# Nanobody designs against a cupin domain-containing protein

The target, a cupin domain-containing protein: MTVRKVTDFINGWFIGNFEPTMLKTSAFEASIKNYQSGAEENKHLHKVAEEITVVINGVVSFNDIIFKSGDIIHVSAGEIVKFRCLEKATTVVIKIPCVKGDKYEVNSS

The starting nanobody, numbered sequentially along the chain like the target: DVQLVESGGGLVQPGGSLRLSCAASESTFSKRTMAWYRQGPGEQRELVAVIESKGETAYADSVKGRFTISRDNAKNMVYLLMSNLRPEDTAVYYCNRLKGGPWGQGTQVTVSS

Backbone model:
Amino acid sequence: MTVRKVTDFINGWFIGNFEPTMLKTSAFEASIKNYQSGAEENKHLHKVAEEITVVINGVVSFNDIIFKSGDIIHVSAGEIVKFRCLEKATTVVIKIPCVKGDKYEVNSS
Amino acid sequence: DVQLVESGGGLVQPGGSLRLSCAASESTFSKRTMAWYRQGPGEQRELVAVIESKGETAYADSVKGRFTISRDNAKNMVYLLMSNLRPEDTAVYYCNRLKGGPWGQGTQVTVSS
Repeated sequence: MTVRKVTDFINGWFIGNFEPTMLKTSAFEASIKNYQSGAEENKHLHKVAEEITVVINGVVSFNDIIFKSGDIIHVSAGEIVKFRCLEKATTVVIKIPCVKGDKYEVNSS
Repeated sequence: DVQLVESGGGLVQPGGSLRLSCAASESTFSKRTMAWYRQGPGEQRELVAVIESKGETAYADSVKGRFTISRDNAKNMVYLLMSNLRPEDTAVYYCNRLKGGPWGQGTQVTVSS
């Protein structure tokens, strides 16, 4: 049995094909994320990976839809999303598979 | 020391429209993320719509495309335009800061034939 803290990992990514990790694998990656109110990500997509986000606490939006504690959001490969933290939030993120460089920003036109 | 006065509720038929208003007495209103909540009989208060200080908006999935939140920072007003109303939209509607705080009396919306 090996025990670590989330703070031992880069950006909360504690499983995946990188170092440090609790378990090295390319099958998926997992993280715990903490956001302050007003944190945002530009419109983006993943070409290969699917993304599951679980909202643990706080209030966030994906594509201007409100999500709160207990909500689980599935984003398919190729799906464009815009993320904003509306109230200080903690999330768990799983991406399947673990693929380096798979996040692509999308310019509004 | 925030006072919030909701108005504009009433009885409407399914498919109808209403415009709710919220007057806020807070001097920092223009800096606050404001929200509309609703509470049906025996239910918990739920978040319906959010408008940030810069005008960015977000909605509960159940009302997106039917409800529009807006604000007038010069008048310290927040509005909720409700269109294509359904019986399940029946509730007391409240405005507040997204973080919450003292609640006003709310305004009753009843959607019934």

All structures and effects on binding described here came from prediction, not measurement, and are best read as informed guesses.

1. The first design made two CDR2 replacements, E52P and Y59T, in the starting nanobody, which served as the template. E52 had formed a salt bridge with target R84, and Y59 had hydrogen-bonded, backbone to backbone, with target D64 and I66. Predicted affinity hardly moved, so the template was kept. T59 preserved the backbone bonds, while P52 only grazed target R84 and L86. New contacts may have offset the lost bridge: binder E56 paired with target K82, and binder V50 and L98 reached target L86 and V59, respectively.

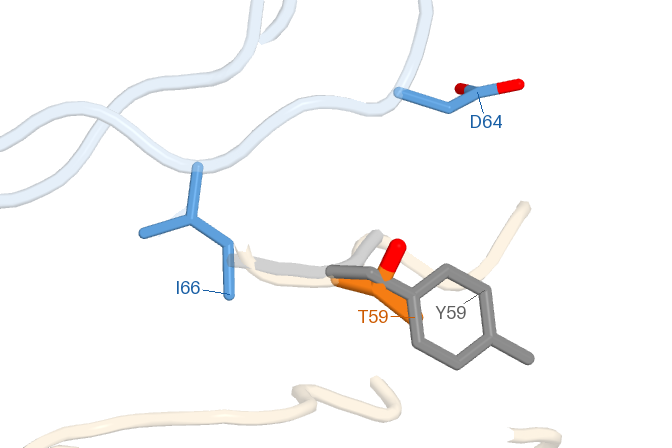
Y59T beside target D64 and I66, with the old side chain in gray, the new one in orange and target residues in blue. The close-ups each come from a single predicted structure, whose polar contacts are dashed; only those that persist from model to model count as bonds in the text.

2. V50D replaced a CDR2 valine that rested against target I66. Predicted affinity decreased sharply, and the complex could no longer be modelled with confidence. Burying a carboxylate against an isoleucine would strip it of water without offering it a partner, which probably explains the loss.

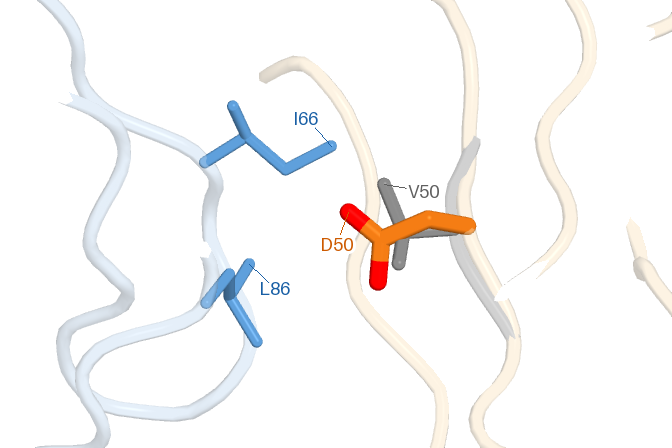
V50D laid onto the earlier design's pose, near target I66 and L86.

3. Y59H put histidine at the position whose backbone paired with target D64 and I66. This left predicted affinity essentially unchanged, and the template stayed. H59 made the same hydrogen bonds, as one would expect of a pairing that uses only main-chain atoms.

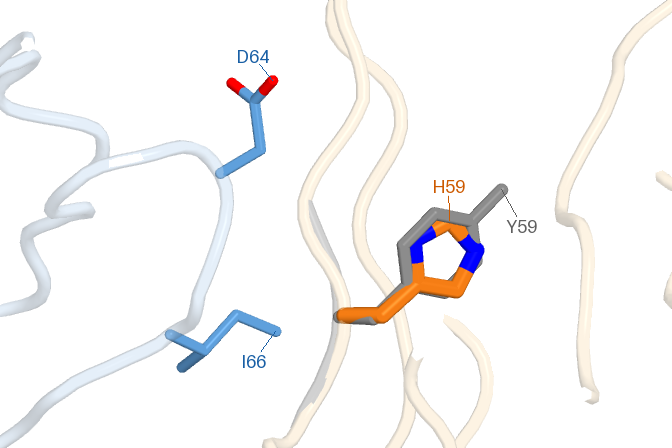
Y59H with target D64 and I66.

4. In CDR3, L98F and K99N replaced a leucine lying against target L86 and a lysine lying against target E87. A large decrease in predicted affinity followed, with no reliable pose. The ring may have fitted poorly, or asparagine, shorter and uncharged, may have been a poorer neighbour for the glutamate. The two effects could not be separated.

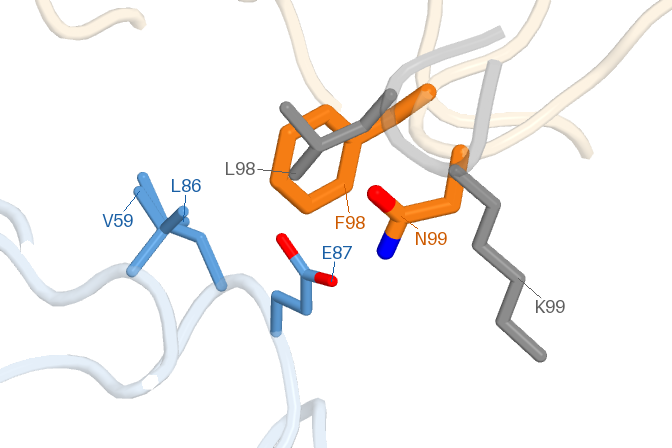
L98F and K99N near target V59, L86 and E87.

5. V50Y exchanged the valine on target I66 for a large aromatic residue. Predicted affinity decreased steeply, and the binder found no convincing placement. Taken with the aspartate result, this suggested a snug, nonpolar site with little room for either charge or bulk.

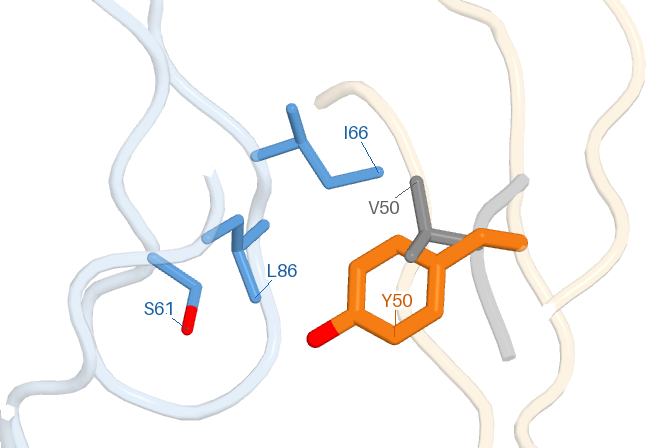
V50Y among target S61, I66 and L86.

6. L98W and K99S altered the CDR3 pair that contacted target L86 and E87. The design showed a large decrease in predicted affinity and had no dependable pose. As in design 4, a bulkier residue at 98 came with the loss of positive charge at 99, and either could have been responsible.

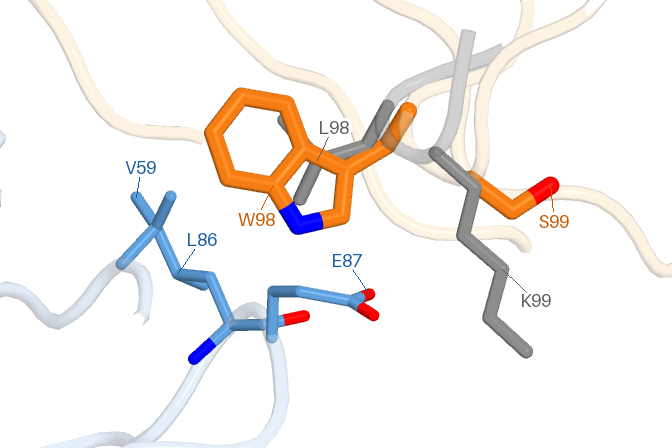
L98W and K99S laid onto the earlier design's pose, near target V59, L86 and E87.

7. A58L enlarged a CDR2 alanine whose methyl group sat against target D64 and I66. Predicted affinity decreased greatly, and the pose became uncertain. Position 58 directly precedes the backbone pairing at 59, where the chains come very close, so a leucine probably held them apart.

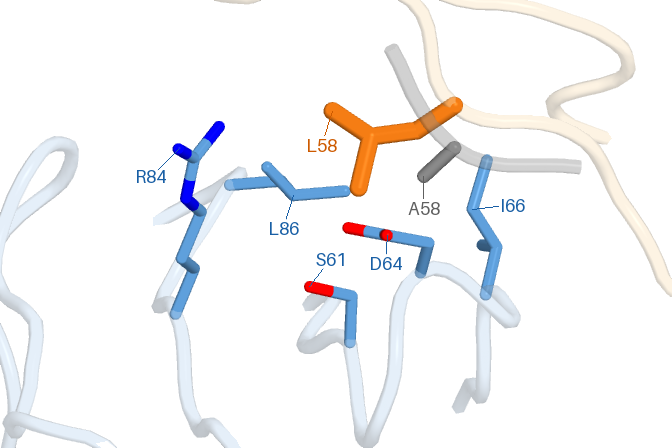
A58L surrounded by target S61, D64, I66, R84 and L86.

8. T57R introduced arginine at a CDR2 position that only brushed target D64. There was no appreciable change in predicted affinity, and the replacement was not kept. R57 stayed just as marginal and formed no salt bridge with the aspartate, presumably because it pointed toward solvent.

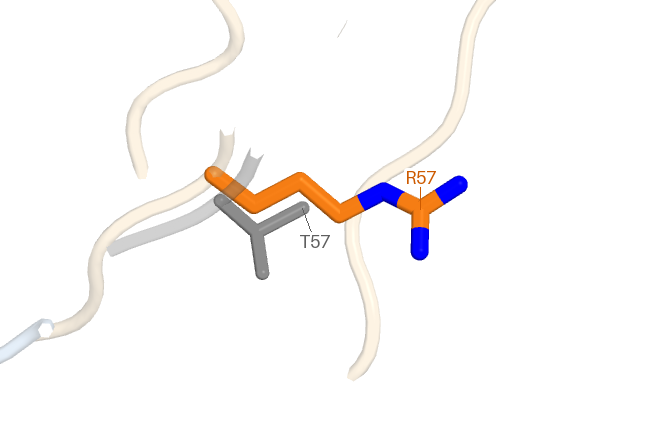
T57R, with no target residue near enough to be drawn.

9. This design combined T57I, at the slight contact with target D64, and Y59R, at the backbone pairing with target D64 and I66. Predicted affinity decreased. Yet R59 held the pairing, the backbone of I57 gained a hydrogen bond to target R84, and binder L98 reached target E87. These contacts did not explain the decrease, and neither replacement could be singled out.

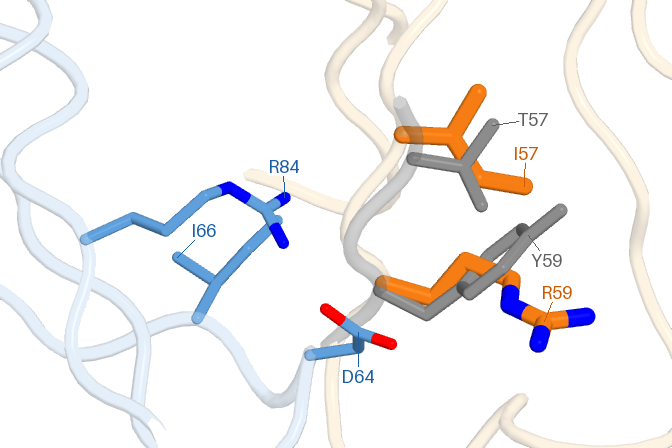
Y59R and T57I with target D64, I66 and R84.

10. E56S shortened a CDR2 glutamate that made only glancing contact with target K82 and R84. Predicted affinity increased, and this design became the template. S56 remained at the fringe of R84, while binder L98 now also lay against target E87. The contacts gave no clear reason, but a long, charged side chain without a firm partner may have cost more at the rim than it returned.

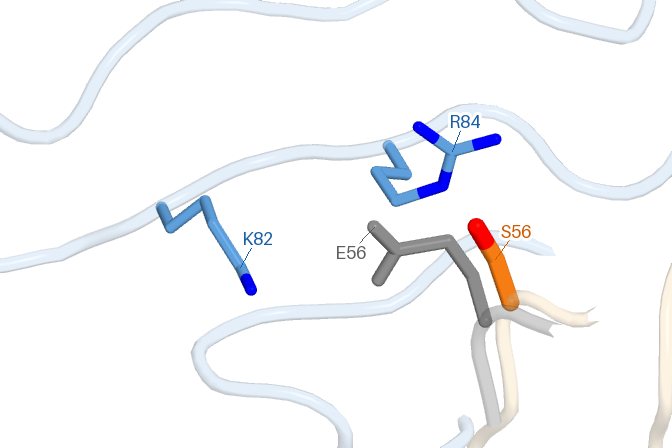
E56S near target K82 and R84.

11. Y59K and L98T were made together in the new template, where Y59 paired with the backbone of target D64 and I66, and L98 leaned on target L86 and E87. The result was a large decrease in predicted affinity, without a trustworthy pose. Threonine would cover less of L86 than leucine had. Lysine could also have contributed, since design 9 had likewise lost ground with a positive charge at 59.

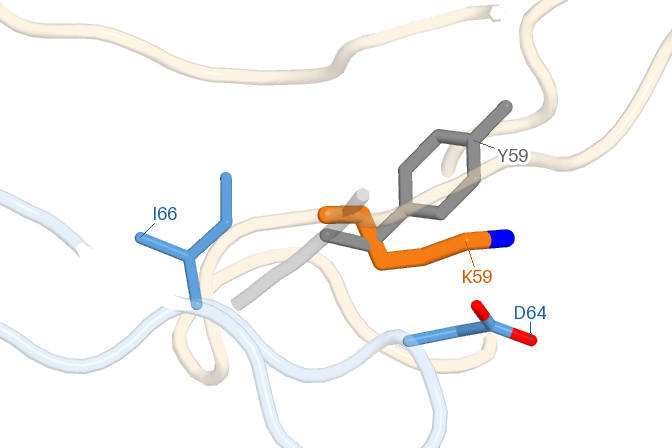
Y59K beside target D64 and I66.

12. V50I and A58V added a little bulk to two residues that both touched target I66, with A58 also meeting target D64. Predicted affinity decreased heavily, and no secure binding mode emerged. Although the blame could not be divided, the result agreed with designs 5 and 7 in suggesting that there was little spare room around I66.

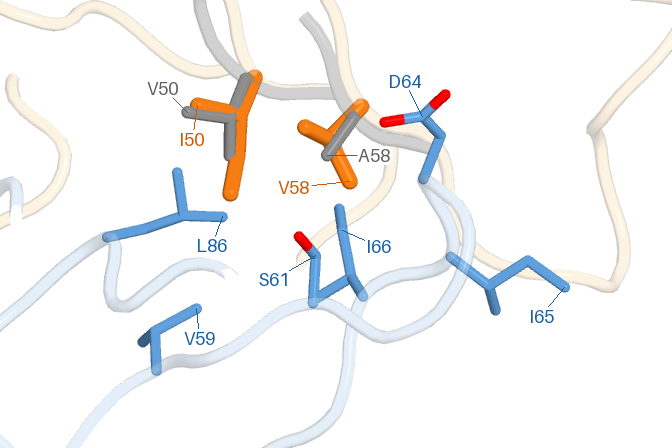
A58V and V50I near target residues including S61, D64, I66 and L86.

13. E52M replaced the glutamate that, in this template, formed a salt bridge with target R84 and lay against target L86. Predicted affinity increased, making this the next template, with S56 and M52 carried forward. M52 packed against both R84 and L86, binder S56 settled onto R84, and binder L98 reached target V59. A flexible, nonpolar chain probably suited the leucine and the arginine's aliphatic stem, whereas an exposed salt bridge often contributes little.

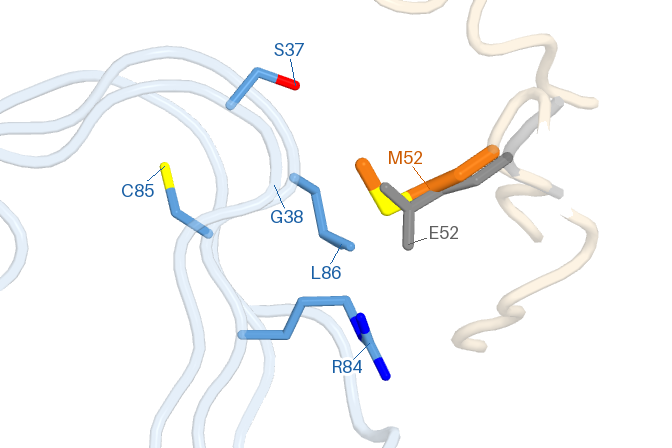
E52M with target S37, G38, R84, C85 and L86.

14. S56W and A58L came next. S56 had been touching and hydrogen-bonding to target R84, and A58 sat against target D64 and I66. Predicted affinity decreased severely, and the binder could not be placed reliably. A58L alone had done much the same in design 7, so little could be learned about tryptophan at 56.

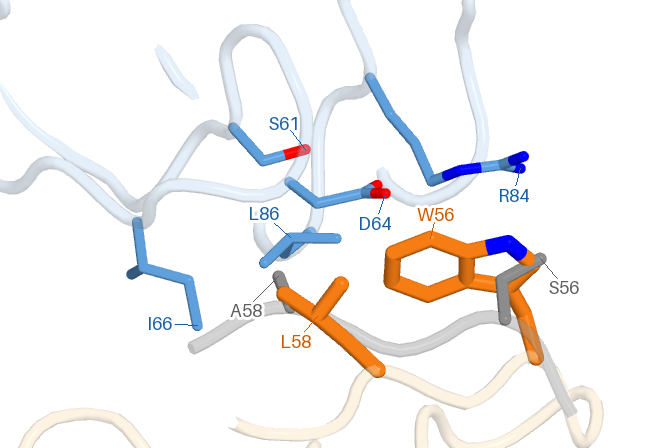
A58L and S56W near target S61, D64, I66, R84 and L86.

15. Y59W put a larger ring on the residue paired with the backbone of target D64 and I66. Predicted affinity held roughly steady, and the template was retained. W59 kept the hydrogen bonds and added side-chain packing against target D64 and I65. However, binder D61 lost contact with target I65, and binder K64 with target D64, so the gains and losses may have cancelled.

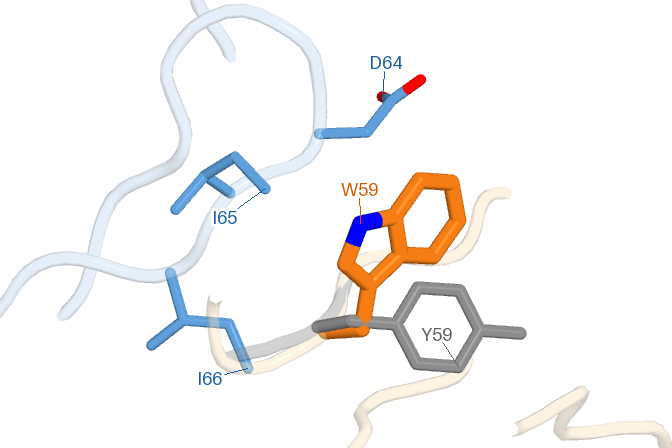
Y59W with target D64, I65 and I66.

16. M52N swapped the methionine lying across target R84 and L86 for a short amide. This brought a large decrease in predicted affinity. N52 made no lasting contact, and binder S56 and L98 lost their packing on target R84 and V59, respectively. Asparagine probably lacked both the reach of glutamate or methionine and the nonpolar character of proline, which had been tolerated in design 1.

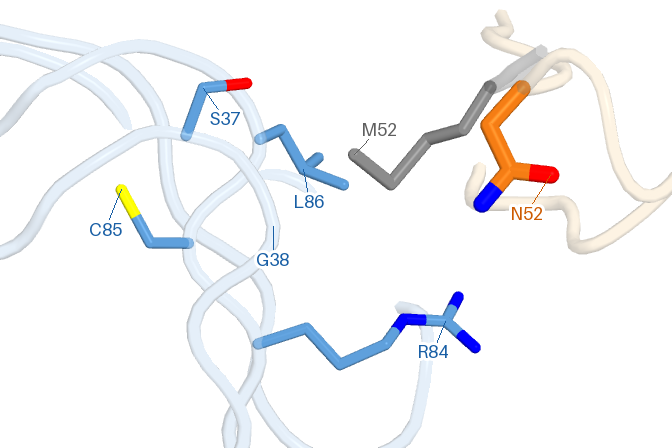
M52N near target S37, G38, R84, C85 and L86.

17. L98R and K99R placed two arginines in CDR3. L98 had been nestled against target V59, L86 and E87, and K99 had formed a salt bridge with E87. Predicted affinity decreased dramatically, leaving no credible pose. Since K99R conserved the charge, the likelier cause was a guanidinium group forced against valine and leucine, although neither replacement was tried alone.

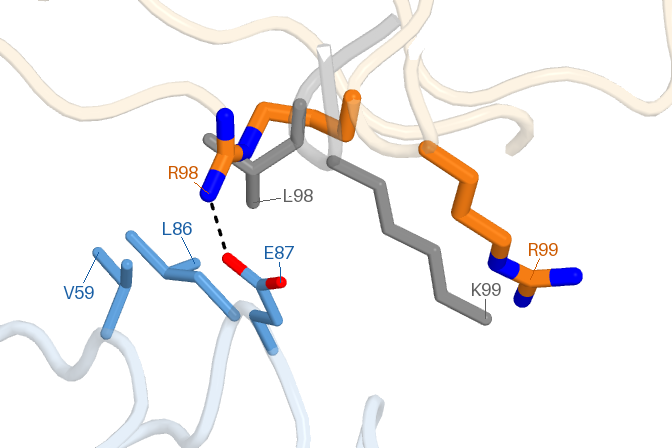
L98R and K99R beside target V59, L86 and E87.

18. T33N, in CDR1, was combined with Y59W. T33 had scarcely reached target L86, and Y59 made the backbone bonds to target D64 and I66. Predicted affinity increased, and both replacements entered the template. N33 hydrogen-bonded to S37 in a target loop, and W59 again packed against target D64 and I65. Binder M52, K64 and L98 gave up packing on target R84, D64 and V59, respectively. Because Y59W alone had made little difference to the same template, the gain probably came from N33 and its new bond, perhaps with help from the tryptophan.

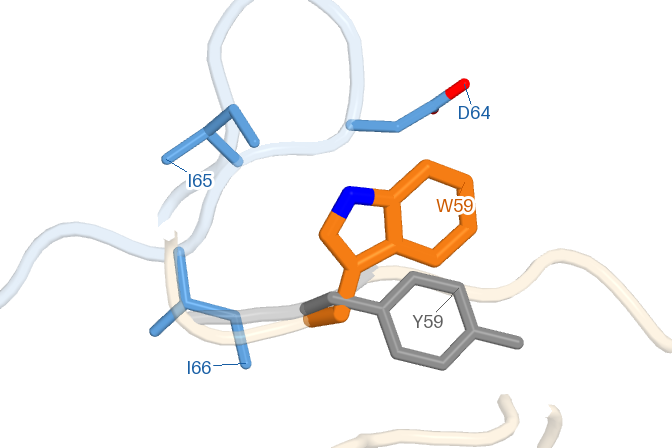
Y59W alongside target D64, I65 and I66.

19. V50T and L98F replaced a valine packed against target I66 and L86 and a leucine packed against target L86 and E87. Predicted affinity decreased by a wide margin. T50 kept only faint contact with I66 and L86, F98 touched target V59, L86 and E87, and binder N33 lost its bond to target S37. Threonine is close to valine in shape, so its hydroxyl may have been unwelcome at this nonpolar site, but the ring could equally have shifted the binder.

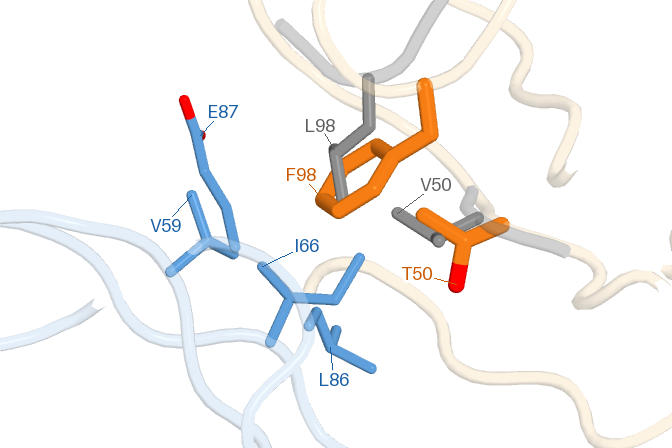
L98F and V50T with target V59, I66, L86 and E87.

The best overall was design 18, which carried T33N, E52M, E56S and Y59W and had a confidently modelled interface, with predicted affinity far above that of the starting nanobody.

Its sequence: DVQLVESGGGLVQPGGSLRLSCAASESTFSKRNMAWYRQGPGEQRELVAVIMSKGSTAWADSVKGRFTISRDNAKNMVYLLMSNLRPEDTAVYYCNRLKGGPWGQGTQVTVSS

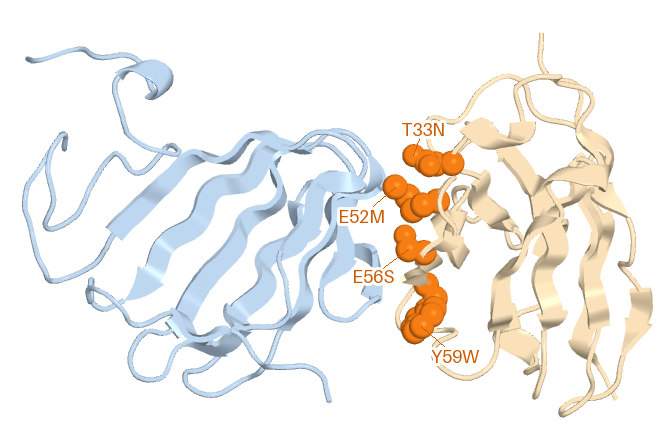
The whole final complex, with the target in pale blue, the binder in pale orange and the side chains that differ from the start as orange spheres.

The predictions favored a binder that fitted closely over target I66 and L86 while pairing its backbone with target D64 and I66. Binder L47, V50 and A58 covered I66, and V50, M52 and L98 covered L86. The preferred side chains were a compact, nonpolar valine at 50, an alanine at 58, and a long, nonpolar methionine at 52. Position 59 supplied the backbone bonds and accepted tyrosine, histidine, threonine or tryptophan, the last adding contact with target D64 and I65.

Around this core, the predictions favored a small serine at binder position 56 beside target R84, and probably an asparagine at 33 to bond with target S37. In CDR3 they supported keeping L98 and K99 against target L86 and E87, although these were only ever replaced in combinations. They argued against charge or bulk at 50, a larger residue at 58 and a short polar residue at 52, and, less certainly, against a positive charge at 59 or anything but leucine at 98.